# A nanobody against a DUF5615 family PIN-like protein

A phenylalanine sits in a loop of the target, a DUF5615 family PIN-like protein from the Bacteroidota/Chlorobiota group. Just before it in the chain come a glutamate and an aspartate, so the site offers an aromatic ring beside an acidic patch. Structure-based predictions, rather than experiments, underlie every structure and binding effect described here.

Target sequence: MIDFVADESVDFNLISTLRDKNYNVISILEDFSGVSDSKVLGIAAQHNAILLTEDKDFGKLVIRLKFKHSGILLIRLEGMKSYDKTNLFLKTINQHKENMRQNFSVLTSRNLRIRQLNP

Starting nanobody: QVQLVESGGGLVQTGDSLRLSCAASGRLSSIFTIGWFRQAPGKERELVAAILTLTNFLYYADFAKGRFTISRDNAKNMLYLRMSSLKPEDTAVYYCAAKDNQRSGSGGRPQRYWGQGTQVTVSS

Co-folded model of the target and the binder:
């Protein structure tokens, strides 16, 4: 089972942290470098995996263009120290992974917002 | 710890078919992704096709879809790339490649393994 797909924008330290906690993560940068955003979404959807991204353009694909997905987490933690970023991210995954399935979620240093799209 | 040896390259004509082979040996149980890359003169190495070993998911680059088929024989530890309807644009050195599951190393980055490459030349 693949838990997450991380697009090329995702900080490797976050990917490494997930792998240390026994999550199966496909890294687009590592395995599928250069593929388009629509194909990245396709890979995630085919595996029923949550797409991790720091690129807000994925929001456009799922909200406006209605591309299929199994959940998207937009990570907006720039400017945080590495320990704080990693700790907040991992805590969010541990507490909210199931709630983020099928939803468009945004993580900032202040909160996690989970939005149901076009049921 | 993983060795990859390609074979099957050569000179062919536009429209021909060719099958590349890759013999894999060594510690293969940790391999997360196995596949084919190519590098044309003056260009960056690019992914052609890959297999995700955990799920047997197959990936093809757009230029390869409908023309190329990746497959493997786990009993013989062989990876194949069958290429059909070859074009001069497919001229490149083709590399077999593998990547381990990074989770197996303490804090380490993924380990990549490359074959020596095999030349494919498609004449007009």

Numbering runs sequentially along each chain, not by an antibody scheme. Both chains have an F32, the target's being that loop phenylalanine. Every edit was made in the binder, and each variant was compared with the baseline, the best design up to that point.

## The acidic patch and its neighbors

The first edit was T33N in CDR1, where the threonine lay against target D31 and hydrogen-bonded to it. By the model, this variant was far less likely to bind, and it had no reliable pose. Asparagine can also donate a hydrogen bond, so the threonine's short, branched shape may have mattered as well as its polarity.

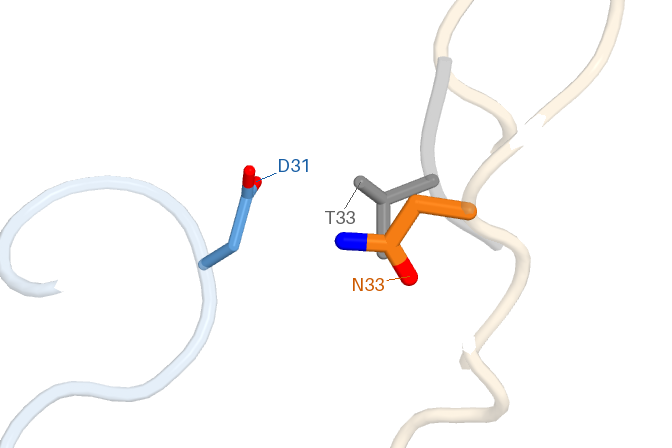
T33N beside target D31, with the old side chain gray, the new one orange and target residues blue. Here and below, any dashes link polar atoms that lie close in one sampled model; some don't hold up in repeat predictions, and the text doesn't count them.

R103L replaced a CDR3 arginine that rested against target R19. The calculation disfavored it. Leucine still touched R19 and removed a positive charge from its vicinity, so the contacts offered no clear explanation.

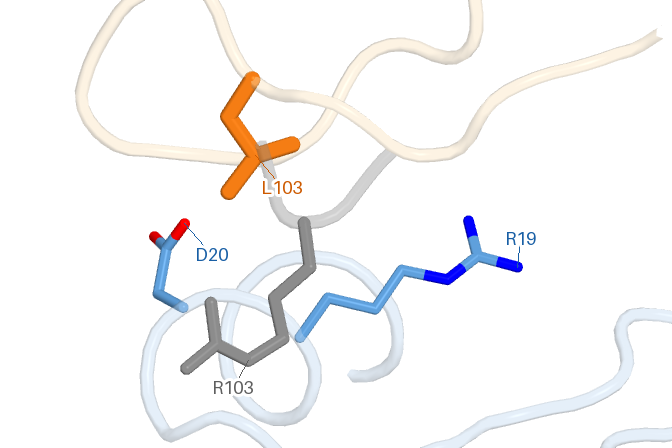
R103L near target R19 and D20.

The next variant was T55H/R112Y. In CDR2, T55 touched target I2 and H47 and hydrogen-bonded to the latter, while R112 in CDR3 bonded to the backbone of target E30. The pair was predicted to bind much worse, with no dependable placement. A histidine ring might have crowded I2 and H47, but this variant alone could not separate the edits.

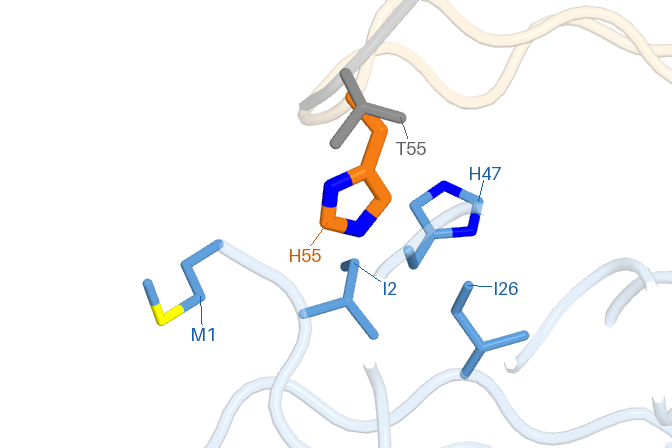
T55H with target M1, I2, I26 and H47.

F32G removed the binder's CDR1 phenylalanine, which leaned on target I2 and I26. This was expected to hurt badly, and the model could not place the binder with confidence. Glycine probably left those isoleucines uncovered and may also have loosened the loop.

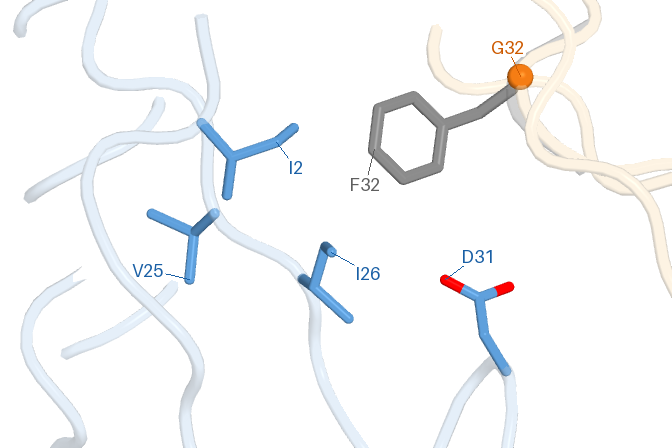
Binder F32G with target I2, V25, I26 and D31.

R112Y was then tried alone, again replacing the arginine that bonded to the target's E30 backbone. It was predicted to stabilize the complex greatly and became the baseline. The tyrosine hydrogen-bonded to target D31, and binder R109 gained a salt bridge with E30 and a hydrogen bond to S27, although K99 no longer lay against D31. Tyrosine may have let CDR3 settle better along the acidic patch. The result also pointed to T55H as the likely problem in the earlier pair.

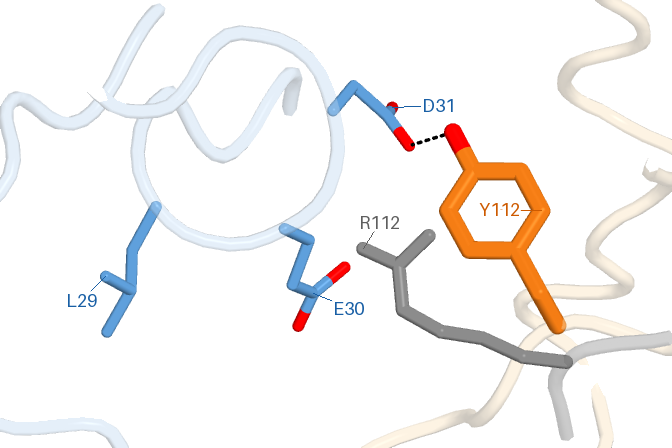
R112Y beside target L29, E30 and D31.

## The middle of CDR3

S104T added a methyl group to a serine that had no consistent contact with the target. The variant was strongly disfavored by the calculation and yielded no trustworthy pose. Contacts could not explain this, though a branched side chain might have disturbed the loop's shape.

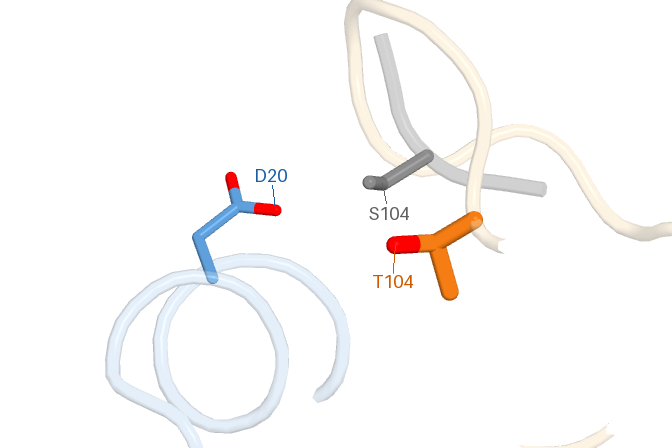
S104T near target D20.

S104L/R109N changed the same serine along with R109, which touched target F12 and made the new bonds to S27 and E30. Binding was predicted to be far worse, and the pose was uncertain. Asparagine lacks arginine's reach and charge, but either edit could have been responsible.

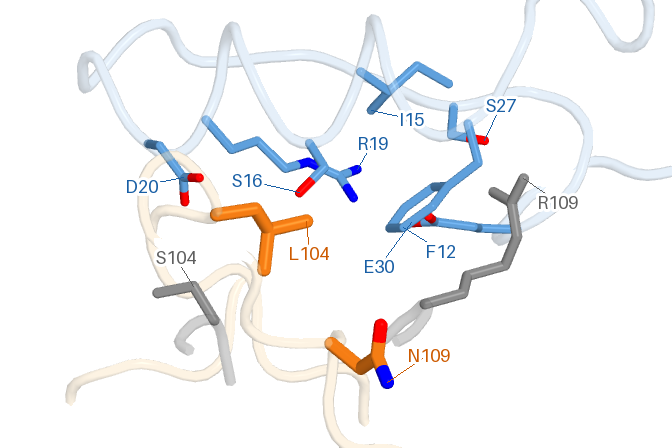
S104L/R109N with target residues including F12, R19, D20, S27 and E30.

S104G instead stripped away the side chain of that noncontacting serine. The model rated this variant much less likely to bind. Glycine made no lasting contact either; binder R109 let go of target S27 and E30, while K99 settled back against D31. With both larger and smaller replacements faring poorly, serine may have been supporting the conformation of CDR3.

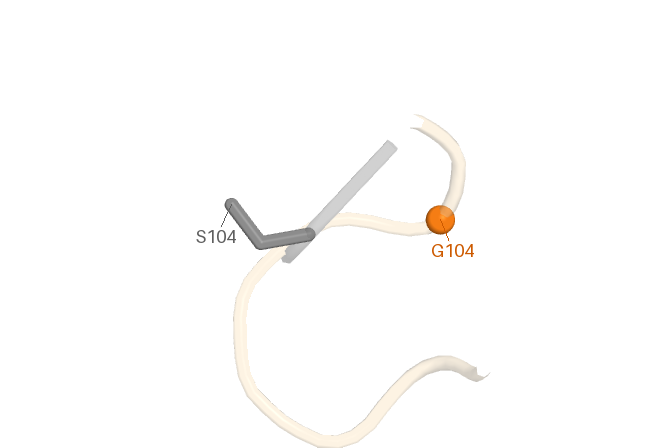
S104G, with no target residue close enough to be drawn.

## CDR2 and the target's phenylalanine

L52I altered a CDR2 leucine lying against target I26 and F32. The edit was expected to help and was carried forward. Isoleucine kept both partners, perhaps fitting them better with its branch nearer the backbone. Binder K99 again touched D31 and Y112 bonded to the E30 backbone, while R109 lost its links to S27 and E30. Those links were therefore unlikely to be essential, or to explain the S104G result by themselves.

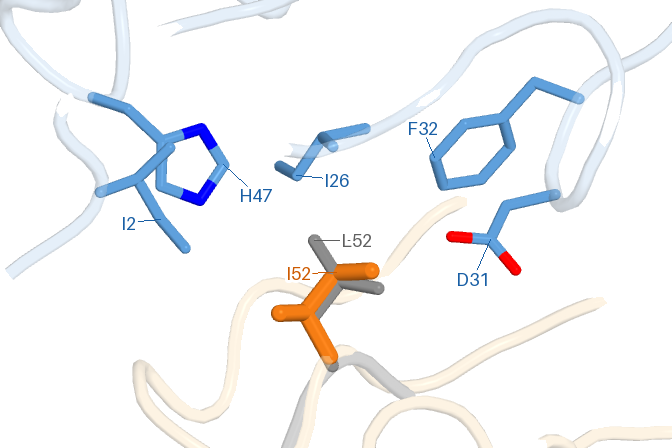
L52I among target I2, I26, D31, F32 and H47.

F57Y/Y59G changed two CDR2 aromatics. F57 lay along target helix residues I43, Q46 and H47, and Y59 covered target F32 and V35. This variant was predicted to bind better and became the baseline. Y57 kept the helix contacts and reached F32, G59 only grazed that ring, and binder A50 now met it. The K99 and Y112 contacts just gained were lost. Removing one ring may have let its neighbors close around target F32, though neither edit was tested alone.

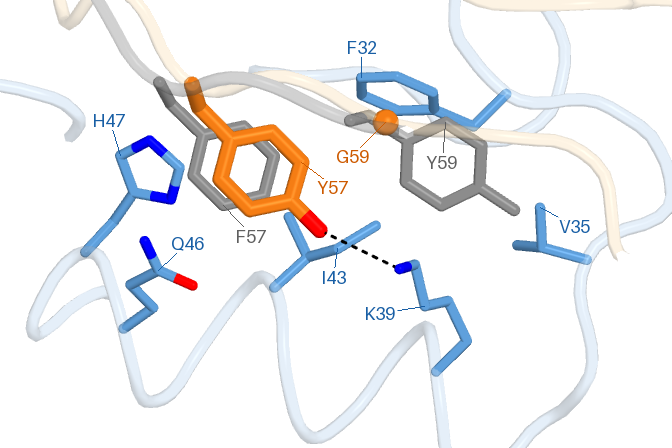
F57Y/Y59G with target F32, V35, K39, I43, Q46 and H47.

## CDR3 at the acidic patch

K99N replaced a lysine that formed salt bridges with target E30 and D31 but also sat near the positive R19. It was predicted to destabilize the complex. N99 hydrogen-bonded to D31 and binder N101 gained bonds to R19 and E30, while L54 left target N24 and R109 left F12. The neutral hydrogen bonds apparently did not make up for the lost charge pairing.

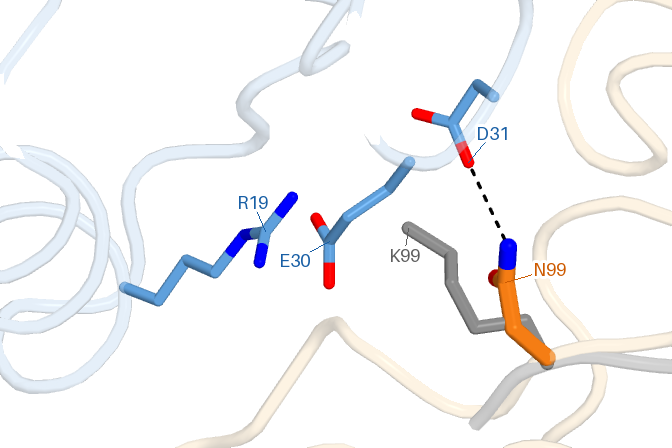
K99N among target R19, E30 and D31.

## Around the target's loop and the edges of the site

G59L put a side chain back where glycine only brushed target F32. The calculation disfavored it heavily. Leucine touched the ring and binder L54 reached target I2, but L47 and A50 both lost their contact with F32. Since a flat tyrosine had been tolerated here, leucine's branched shape may have been what displaced them.

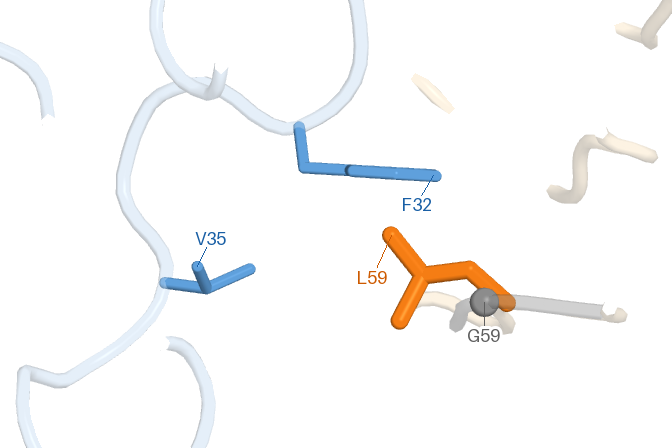
G59L beside target F32 and V35.

A50R/I52L changed the alanine against target F32 and reverted the isoleucine that now touched I26, D31 and F32. By the model, binding became far less likely, and no credible pose emerged. Leucine had been only the less favored option before, so crowding by arginine was a plausible, unproven cause of the larger drop.

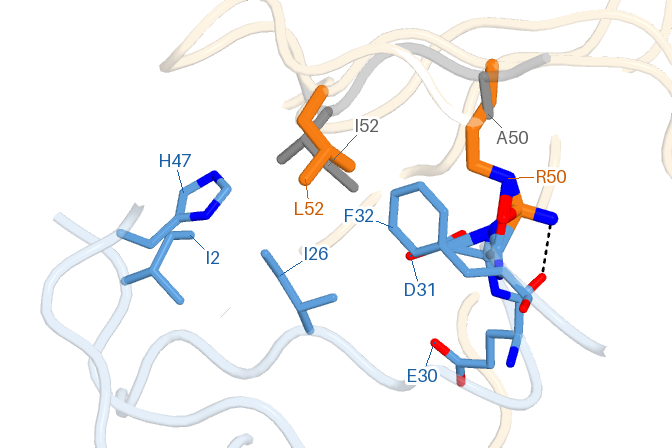
A50R/I52L with target residues including I26, E30, D31 and F32.

Q102S shortened a CDR3 glutamine that had no persistent partner on the target. This was expected to hurt considerably. Serine found no partner either, while binder S104 met target R19 and L54 lost N24. These small shifts did not account for so large an effect.

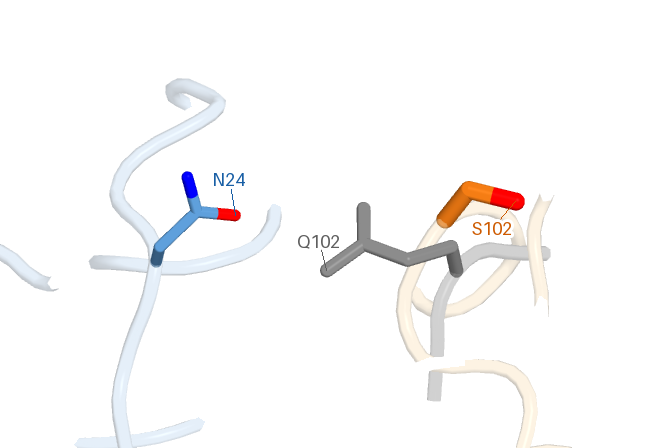
Q102S with target N24.

T33D/A50G replaced the threonine bonded to target D31 and the alanine touching target F32. The pair was predicted to destabilize the complex severely, leaving the pose unresolved. Aspartate would face a like charge and glycine would give up a nonpolar contact, so both could have contributed.

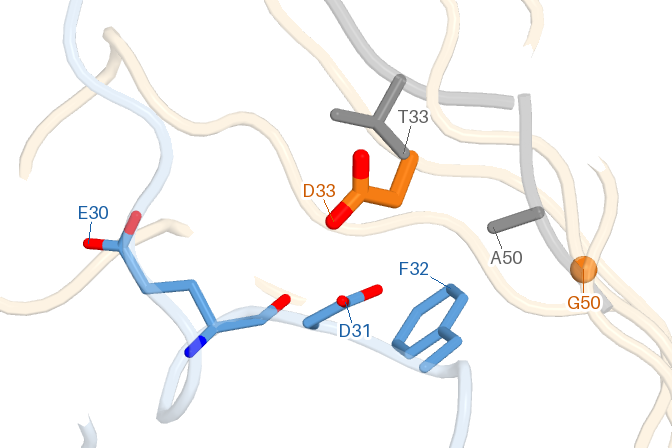
T33D/A50G near target E30, D31 and F32.

T33D/S106M combined the same replacement opposite target D31 with a change to a CDR3 serine that skimmed target D20. It was predicted to bind far worse and had no convincing pose. Repulsion from D31 was a reasonable suspect in both T33D variants, although that edit was never isolated.

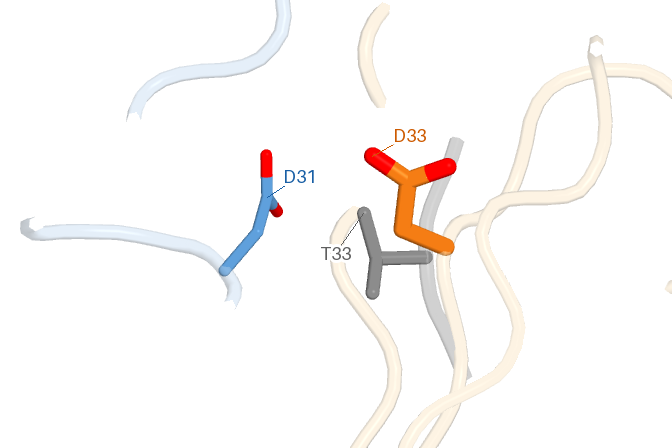
T33D beside target D31.

## What the target asks of a binder

The best design carried L52I, F57Y, Y59G and R112Y. It was predicted to bind far better than the starting nanobody, with a confidently modelled interface.

Final nanobody: QVQLVESGGGLVQTGDSLRLSCAASGRLSSIFTIGWFRQAPGKERELVAAIITLTNYLGYADFAKGRFTISRDNAKNMLYLRMSSLKPEDTAVYYCAAKDNQRSGSGGRPQYYWGQGTQVTVSS

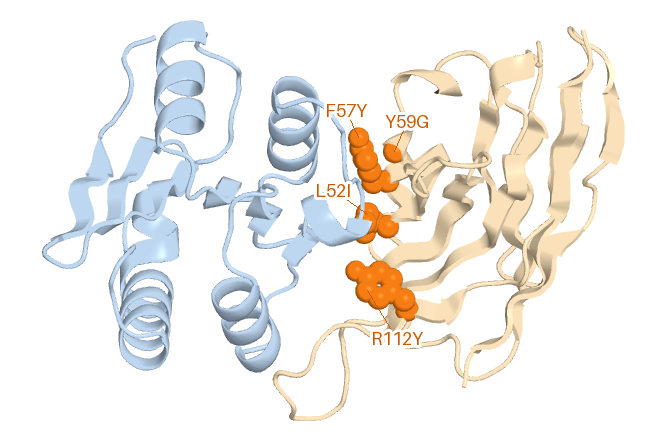
The final complex, with the target pale blue, the binder pale orange and side chains that differ from the start as orange spheres.

The predictions favored close nonpolar packing around target F32, supplied by binder L47, A50, I52 and Y57. Isoleucine was preferred to leucine at 52, and glycine at 59 worked in company with Y57, whose ring also lay along the target helix. The binder's own F32 covered target I2, V25 and I26, and the small, polar T55 suited I2 and H47.

At target E30 and D31, the calculation favored a compact hydrogen-bond donor at binder position 33 and a positive charge at 99. Tyrosine was strongly preferred to arginine at 112, although it kept no steady contact in the final model. Binder R109 and P110 covered target F12.

The predictions argued against removing the CDR1 ring, neutralizing K99 or placing leucine at 59 and, less directly, against bulk at 50 or 55 and an acid at 33. They also favored keeping Q102, R103 and S104 in CDR3, where even residues without a steady target contact were sensitive to change.